# Tuning an antibody Fv against an Aeromonas excisionase family protein

The target is an excisionase family protein from Aeromonas, and the binder is an antibody Fv of 229 residues. Every structure and outcome described here is computed, and none is measured in an experiment.

Target sequence: MHQKVVVMERPSWVLPRVLGEMFGYTEKAISEKRKKGQLIEGVHYKLAPDGKYVYHWRRYEDWLTGTKN

Starting design: VH: QVQLVESGGGVVQPGRSLRLSCASSGFTFSSSSMHWVRQPPGKGLEWVAFITSYFGLQYYSDSVKGRFTISRDNSKNTVYLQMNSLRAEDTALYYCARHSVDFSGQRLDFYWGQGTLVTVSS VL: EIVLTQSPSSLSASVQDRVTITCRASQVINGELAWFQQKPGKAPKLLIYAADNLQSGVPSRFRGSGSGTDFTLTISSLQPEDFATYYCQQSQRVPRTFGGGTKVDIK

The predicted pose of the binder on its target:
């Protein structure tokens, strides 16, 4: 029986460093996937207002596993 | 400095279960992704599973999917591999490995333990 | 899944020879290829990550190159401690896969 329920918040969009730590890629490797057209803008990544790229980790997971797109 | 020590290997009959453990030290375990890779005697390397540092997402090779479960306990700096419905072809030396990216996000490491032997035979 | 084919499966070479090992992928890999060295009875060791990045502590005689489907590990001047089996691994897609290995023996 759980005495405490911990609700894990999972942000949808993460910085390249977080994506890299999750899946074991350098930031350069992630940016190369974006630059070479492996990832789709608006789906897997977007440019945030502060000029930094952010990545949708769940959609990246789908790309990585071949589950969708 | 970095240490990964696998344990729990042994000889088991087909259809039985076995749980492997990989105890770690010398790094920030909670920020590392962890893998299991196996090597049948005299043969090459086969990736088995990994579990991510964030959210504990689990991924498996097709050969073990549905039979093996990877898990982690960050409070004990340990990763596990629960192996159910074992088959003769699961016989191998099972390595635990740490997959990490440094603080700068620029450098990658993939560090291996020494392995624990699993033999599945009648 | 992405199949990696290493060539040759084995080779014999003399100390100070230039050794070239290839790894071909069944699908395009966006530079997510690593090379590992394994000596008998020992765990593998990472040599090269992301196709051409030399891991810290690895001698500069090791060099990774390639893109797309064709990747190469080169040892510019083979040393006695380099006699081992070498594996490539792709991390472009899950499942991660290894090549079949290349055994480098002393001639």
């Amino acid at each position: 029986m759980h005495q405490k329920v911990v609700v894990m918040e999972r942000p949808s969009w993460v910085l390249p460093r977080v994506l890299g730590e999750m899946f074991g890629y350098t930031e350069k490797a992630i940016s190369e996937k974006r630059k070479k057209g492996q990832l789709i803008e608006g789906v897997h990544y977007k440019l945030a207002p502060d000029g930094k790229y952010v990545y949708h980790w769940r959609r990246y997971e789908d790309w990585l596993t071949g589950t969708k797109n | 400095q970095v240490q990964l020590v696998e344990s729990g290997g042994g000889v088991v009959q087909p259809g039985r279960s076995l749980r492997l453990s990989c105890a770690s030290s010398g790094f920030t375990f909670s920020s590392s992704s962890m893998h299991w890779v196996r090597q049948p005697p005299g043969k090459g390397l086969e990736w088995v599973a990994f579990i991510t540092s964030y959210f504990g997402l689990q991924y498996y090779s097709d050969s073990v999917k549905g039979r093996f479960t990877i898990s982690r306990d960050n409070s004990k700096n340990t990763v596990y591999l629960q192996m159910n419905s074992l088959r003769a072809e699961d016989t191998a030396l099972y390595y635990c490995a740490r997959h990490s990216v440094d603080f700068s996000g620029q450098r990658l490491d993939f560090y291996w333990g020494q392995g624990t032997l699993v033999t599945v035979s009648s | 899944e992405i199949v990696l084919t290493q060539s040759p499966s084995s080779l014999s070479a003399s100390v100070q020879d230039r050794v070239t090992i290839t790894c071909r992928a069944s699908q395009v890999i966006n530079g997510e290829l690593a090379w590992f060295q394994q000596k008998p009875g020992k765990a593998p060791k990472l040599l090269i990550y992301a196709a051409d990045n030399l891991q810290s502590g690895v001698p500069s005689r090791f060099r990774g190159s390639g893109s797309g489907t064709d990747f190469t590990l080169t040892i510019s001047s083979l040393q006695p401690e380099d006699f081992a089996t070498y594996y490539c691994q792709q991390s472009q897609r899950v499942p991660r896969t290894f090549g079949g290995g290349t055994k480098v023996d002393i001639k």

The starting design has no reliably predicted position on the target, so its contacts cannot be assigned. Each trial mutates the running best, initially this design, and is compared with it. Residues are numbered sequentially along each chain, not by an antibody numbering scheme.

Trial 1. Heavy-chain Y54T shrinks a ring in CDR-H2 to a small polar group, and heavy-chain R107Y trades a positive charge in CDR-H3 for a ring. Neither original residue has an assignable contact. The pair is computed to be roughly neutral. The Fv still finds no definite position, and the starting design remains the running best.

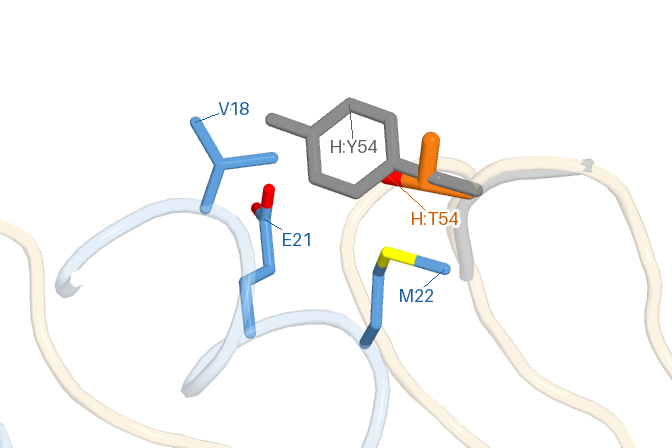
Heavy-chain Y54T is shown near target V18, E21 and M22, with the old side chain gray, the new one orange and target residues blue. The close-ups each come from a single predicted structure, whose polar contacts are dashed; the discussion ignores those that don't recur across predictions.

Trial 2. Heavy-chain S33F in CDR-H1 and F55W in CDR-H2 enlarge two side chains that have no defined partners. Together they are computed to be favorable, and both enter the running best. The Fv now settles into place, with F33 against target M22, F23 and G24, and W55 against target M22. The rings probably anchor it by covering a nonpolar patch where a helix gives way to a loop, though their separate contributions are unknown.

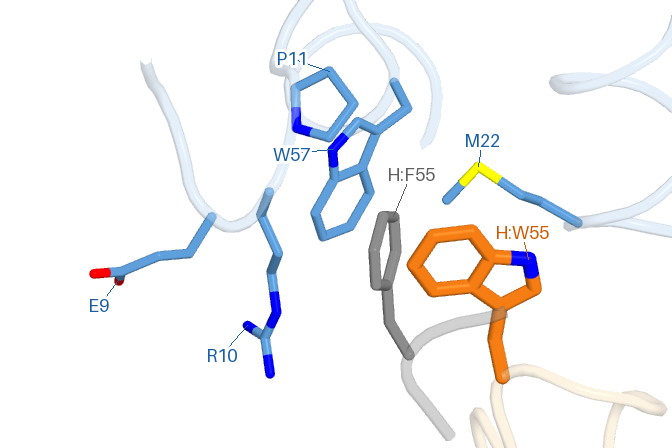
Heavy-chain F55W is shown with target R10, P11, M22 and W57.

Trial 3. Heavy-chain F103H alters a CDR-H3 residue that lies across target G20, E21 and G24 and shares a backbone hydrogen bond with target E27. The mutation is computed to be unfavorable and is dropped. H103 instead makes a backbone hydrogen bond to target R17, while heavy-chain F33 gains contact with target E21. The smaller, more polar ring likely covers this glycine-containing surface less well.

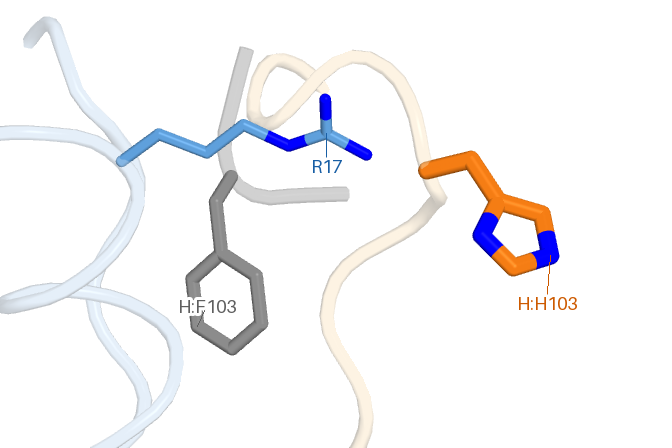
Heavy-chain F103H is shown beside target R17, with the old binder laid onto the new pose.

Trial 4. Heavy-chain S104D and Q106D put two negative charges in CDR-H3, where S104 only grazes target R17 and E27, and Q106 rests against target K28. This combination is computed to be favorable and becomes the running best. D104 forms a salt bridge with target R17, which heavy-chain F103 now also contacts. D106 meets target T26 and K28 and hydrogen bonds to the backbone of target E27 and K28. Aspartate plausibly suits both the basic side chains and the exposed backbone amides at the start of a helix, but either mutation could dominate.

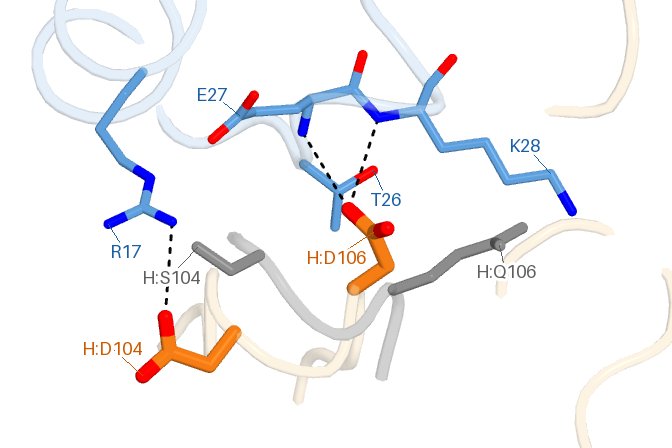
Heavy-chain S104D and Q106D are shown with target R17, T26, E27 and K28.

Trial 5. Heavy-chain F103L substitutes a branched aliphatic side chain for the ring covering target R17, G20 and E21. Leucine is computed to be unfavorable, so F103 stays. L103 touches the same residues, and the contacts alone do not explain the loss. A flat ring may simply fit this helix face more closely.

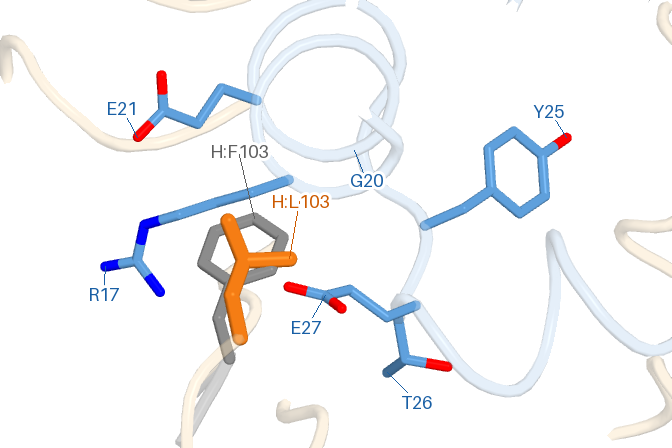
Heavy-chain F103L is shown with target R17, G20, E21 and E27.

Trial 6. Heavy-chain F103Y adds a hydroxyl to that same ring over target R17, G20 and E21. The addition is computed to be unfavorable and is not kept. Y103 retains those partners and reaches target Y25. Light-chain E32 gains contact with target Y25 and a salt bridge to target K33, and light-chain R93 meets target L64. Extra contacts thus need not improve a design; perhaps the hydroxyl is costly to bury or shifts the fit.

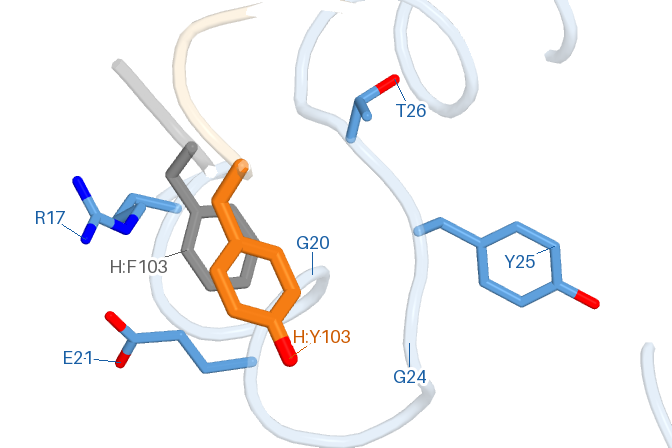
Heavy-chain F103Y is shown with target R17, G20, E21 and Y25.

Trial 7. Heavy-chain F33S and W55F restore two starting residues. In the running best, F33 covers target M22, F23 and G24, and W55 lies against target R10, M22 and W57. The reversal is computed to be strongly unfavorable and is discarded. The Fv loses its defined position, suggesting that the CDR-H3 aspartates cannot hold it without this aromatic pair.

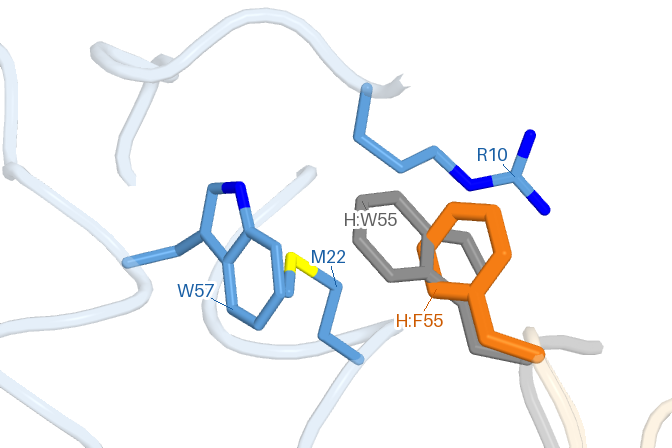
Heavy-chain W55F is shown with target R10, M22 and W57, with the variant laid onto the earlier design's pose.

Trial 8. Heavy-chain L57W enlarges a CDR-H2 residue touching target F23. It comes with light-chain R93F in CDR-L3, where arginine lies along target W63 and hydrogen bonds to the backbone of target W63 and L64. The pair is computed to be unfavorable by a wide margin, and neither is kept. The new tryptophan reaches target R10, M22, F23 and W57, and light-chain E32 again engages target Y25 and K33. F93 contacts target W63 and L64 without the hydrogen bonds. That loss is a plausible cause, although this trial cannot separate the mutations.

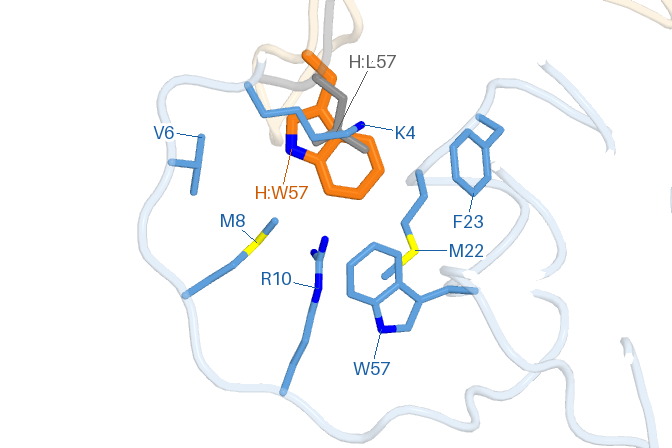
Heavy-chain L57W is shown with target R10, M22, F23 and W57.

Trial 9. Heavy-chain Y59W replaces a CDR-H2 tyrosine that hydrogen bonds to target E61 and touches target T65, while heavy-chain V101A trims a CDR-H3 residue covering target G24, Y25 and T26. These mutations are computed to be strongly unfavorable, leaving the running best unchanged. No dependable placement remains. Losing the tyrosine hydroxyl, adding bulk at 59 or leaving a gap at 101 could each be responsible.

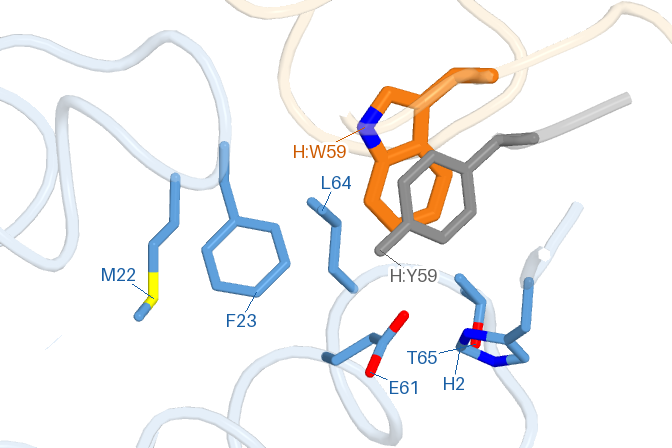
Heavy-chain Y59W is shown with target F23, E61, L64 and T65.

Trial 10. Heavy-chain F33E puts an acid in place of the ring on target M22, F23 and G24, and heavy-chain Y54R changes a residue with no consistent target contact. The variant is computed to be highly unfavorable and is set aside. Its position on the target becomes uncertain. A charge on the nonpolar patch is the likelier problem, though the arginine may contribute.

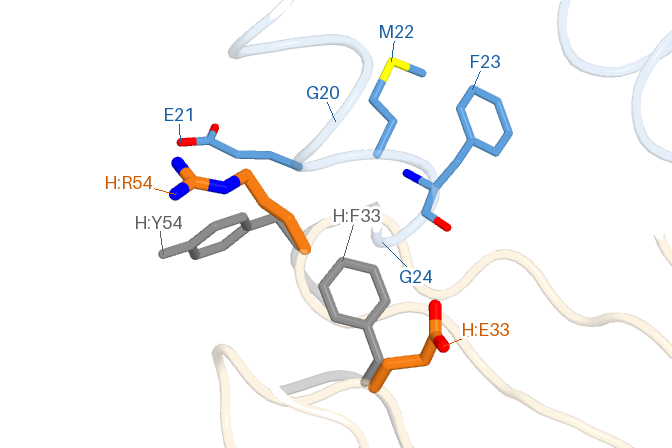
Heavy-chain F33E and Y54R are shown with target E21, M22, F23 and G24.

Trial 11. Heavy-chain L57E adds a charge where leucine meets target F23, and light-chain E32V removes one from CDR-L1, where glutamate skims target Y25, A29 and K33. The exchange is computed to be strongly unfavorable and is not carried forward. The Fv no longer settles in a clear orientation. Glutamate may be poorly tolerated beside target F23, and valine cannot complement the charge of target K33.

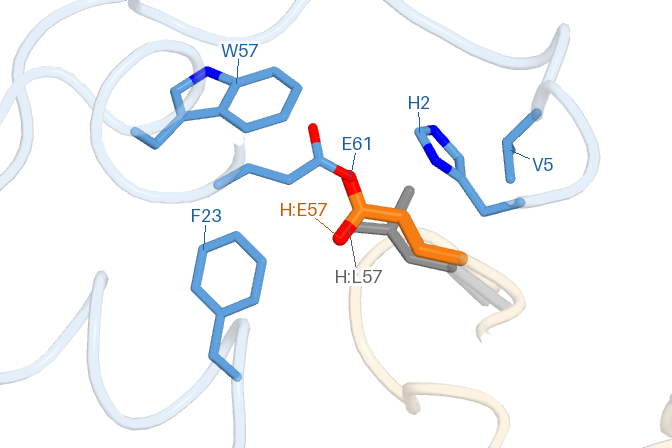
Heavy-chain L57E is shown with target F23, W57 and E61, with the variant laid onto the earlier design's pose.

Trial 12. Heavy-chain T52M lengthens a CDR-H2 residue that brushes target M22, and heavy-chain Y59R replaces the tyrosine engaging target E61 and T65. Together they are computed to be very unfavorable, so the running best stands. The predicted placement is too uncertain to give contacts. Although arginine could in principle pair with target E61, it may not replace the ring's fit, or methionine may crowd the interface.

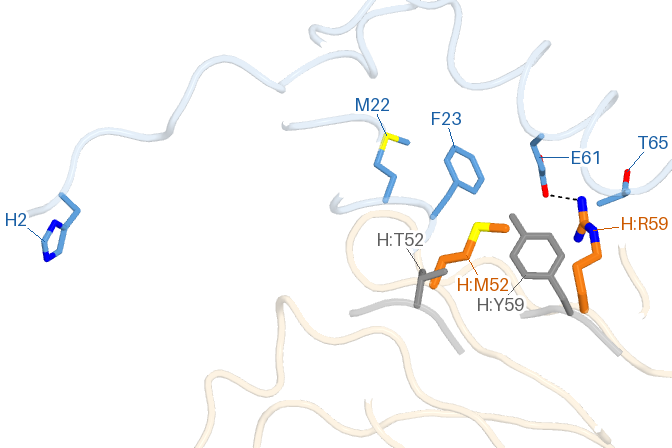
Heavy-chain T52M and Y59R are shown with target M22, F23, E61 and T65.

Trial 13. Heavy-chain F33S removes the ring on target M22, F23 and G24, and heavy-chain W55I removes the one on target R10, M22 and W57. This pair is computed to be strongly unfavorable and is dropped. As in trial 7, the Fv has no settled position. With serine at 33, neither isoleucine nor phenylalanine at 55 appears sufficient to anchor it.

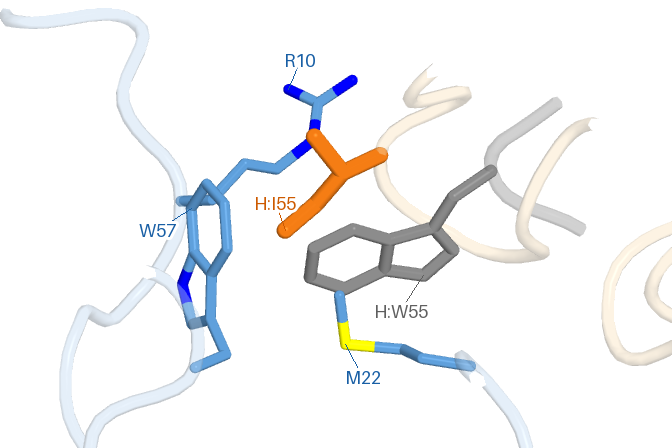
Heavy-chain W55I is shown with target R10, M22 and W57.

Trial 14. Light-chain R93F alone replaces the arginine that rests on target W63 and hydrogen bonds to the backbone of target W63 and L64. It is computed to be strongly unfavorable, and R93 stays. F93 touches both residues, and light-chain E32 gains contact with target Y25 and a salt bridge to target K33. These apparently cannot offset the lost hydrogen bonds near the helix end, where backbone carbonyls suit arginine. R93F could therefore account for trial 8, leaving the effect of heavy-chain L57W unresolved.

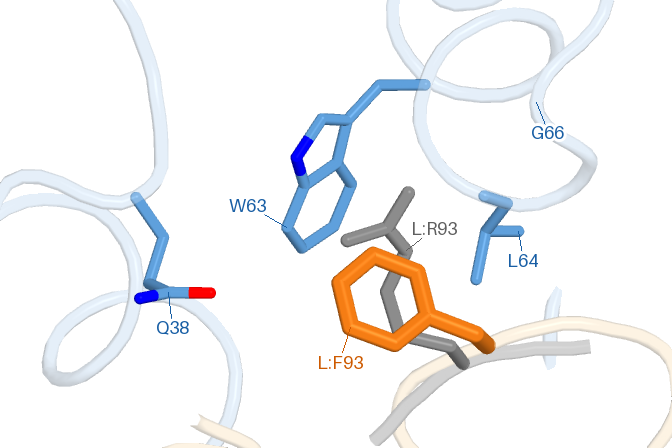
Light-chain R93F is shown with target Q38, W63, L64 and G66.

Trial 15. Light-chain Q92H changes a CDR-L3 glutamine that hydrogen bonds to target K33 and Q38 and touches target W63. Histidine is computed to be favorable and joins the running best. H92 sits against target K33 and W63, and light-chain E32 forms a salt bridge with target K33. Meanwhile, heavy-chain D106 loses its hydrogen bond to the target K28 backbone, and light-chain N30 loses contact with target K36. The ring's fit may explain the gain, since the same salt bridge also appears in unfavorable variants.

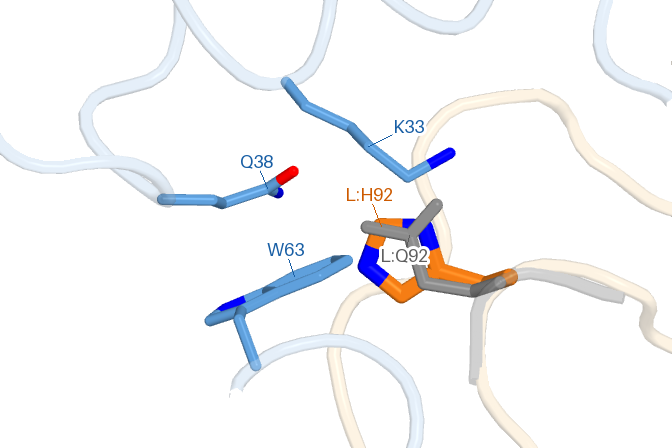
Light-chain Q92H is shown with target K33, Q38 and W63.

Trial 16. Heavy-chain F103S removes the ring over target R17, G20 and E21, while light-chain V28D adds a charge to a CDR-L1 position that grazes target Q38. The combination is computed to be unfavorable, and both are discarded. D28 gains a salt bridge to target K36, and heavy-chain V101 meets target Y25. However, S103 scarcely reaches target R17, and heavy-chain D104 loses its salt bridge there. The CDR-H3 losses probably outweigh any benefit from D28.

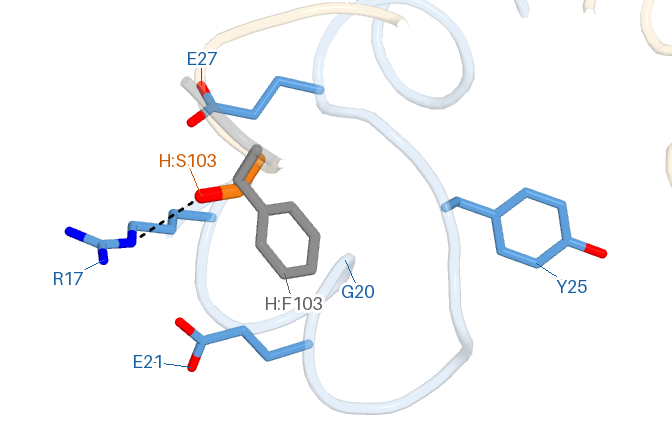
Heavy-chain F103S is shown with target R17, G20, E21 and Y25.

Trial 17. Light-chain V94I and R96W both alter CDR-L3. V94 contacts target L64 and T65 and shares a backbone hydrogen bond with the former, whereas R96 has no persistent target partner. The pair is computed to be favorable and becomes the running best. I94 preserves the valine's interactions, and W96 lightly touches target Y25. These similar contacts explain little, though fuller nonpolar packing or removal of a positive charge could help.

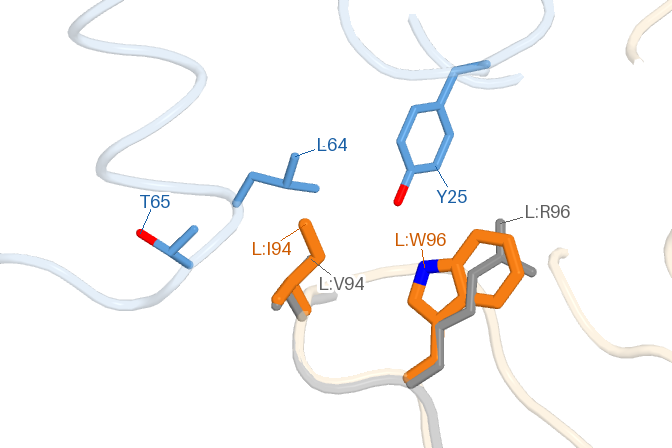
Light-chain V94I and R96W are shown with target Y25, L64 and T65.

The best design overall is the one from trial 17, carrying heavy-chain S33F, F55W, S104D and Q106D with light-chain Q92H, V94I and R96W. It is computed to be far more favorable than the start, and its interface is predicted with confidence.

Final design: VH: QVQLVESGGGVVQPGRSLRLSCASSGFTFSSSFMHWVRQPPGKGLEWVAFITSYWGLQYYSDSVKGRFTISRDNSKNTVYLQMNSLRAEDTALYYCARHSVDFDGDRLDFYWGQGTLVTVSS VL: EIVLTQSPSSLSASVQDRVTITCRASQVINGELAWFQQKPGKAPKLLIYAADNLQSGVPSRFRGSGSGTDFTLTISSLQPEDFATYYCQQSHRIPWTFGGGTKVDIK

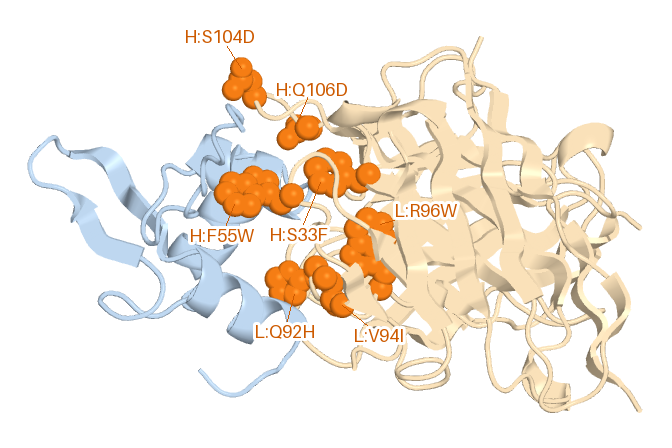
The whole final complex is shown with the target pale blue, the binder pale orange and the side chains that differ from the start as orange spheres.

The predictions favor aromatic cover for target E21 through G24, supplied by heavy-chain F33 and W55, with W55 also reaching target R10. Nonpolar heavy-chain L57 and V101 flank this patch, and heavy-chain H99 hydrogen bonds to the target G24 backbone. At heavy-chain 103, phenylalanine is preferred over histidine, leucine and tyrosine. Beside it, acidic heavy-chain D104 and D106 pair with target R17 and K28, although D104 also lies near the like charge of target E27.

Around target E61 through T65, the predictions favor packing combined with hydrogen bonds: heavy-chain Y59 bonds to target E61, light-chain R93 to the target W63 backbone, and the backbone of light-chain I94 to that of target L64. Light-chain H92 places a ring against target K33 and W63, while light-chain E32 supplies a countercharge for that lysine.

The changes predicted to be worth avoiding are removing the heavy-chain F33 and W55 pair, replacing heavy-chain F103, and trading the hydrogen bonds of light-chain R93 for a nonpolar ring. Charging heavy-chain L57 or replacing heavy-chain Y59 also looks risky, though each is tested only alongside another mutation.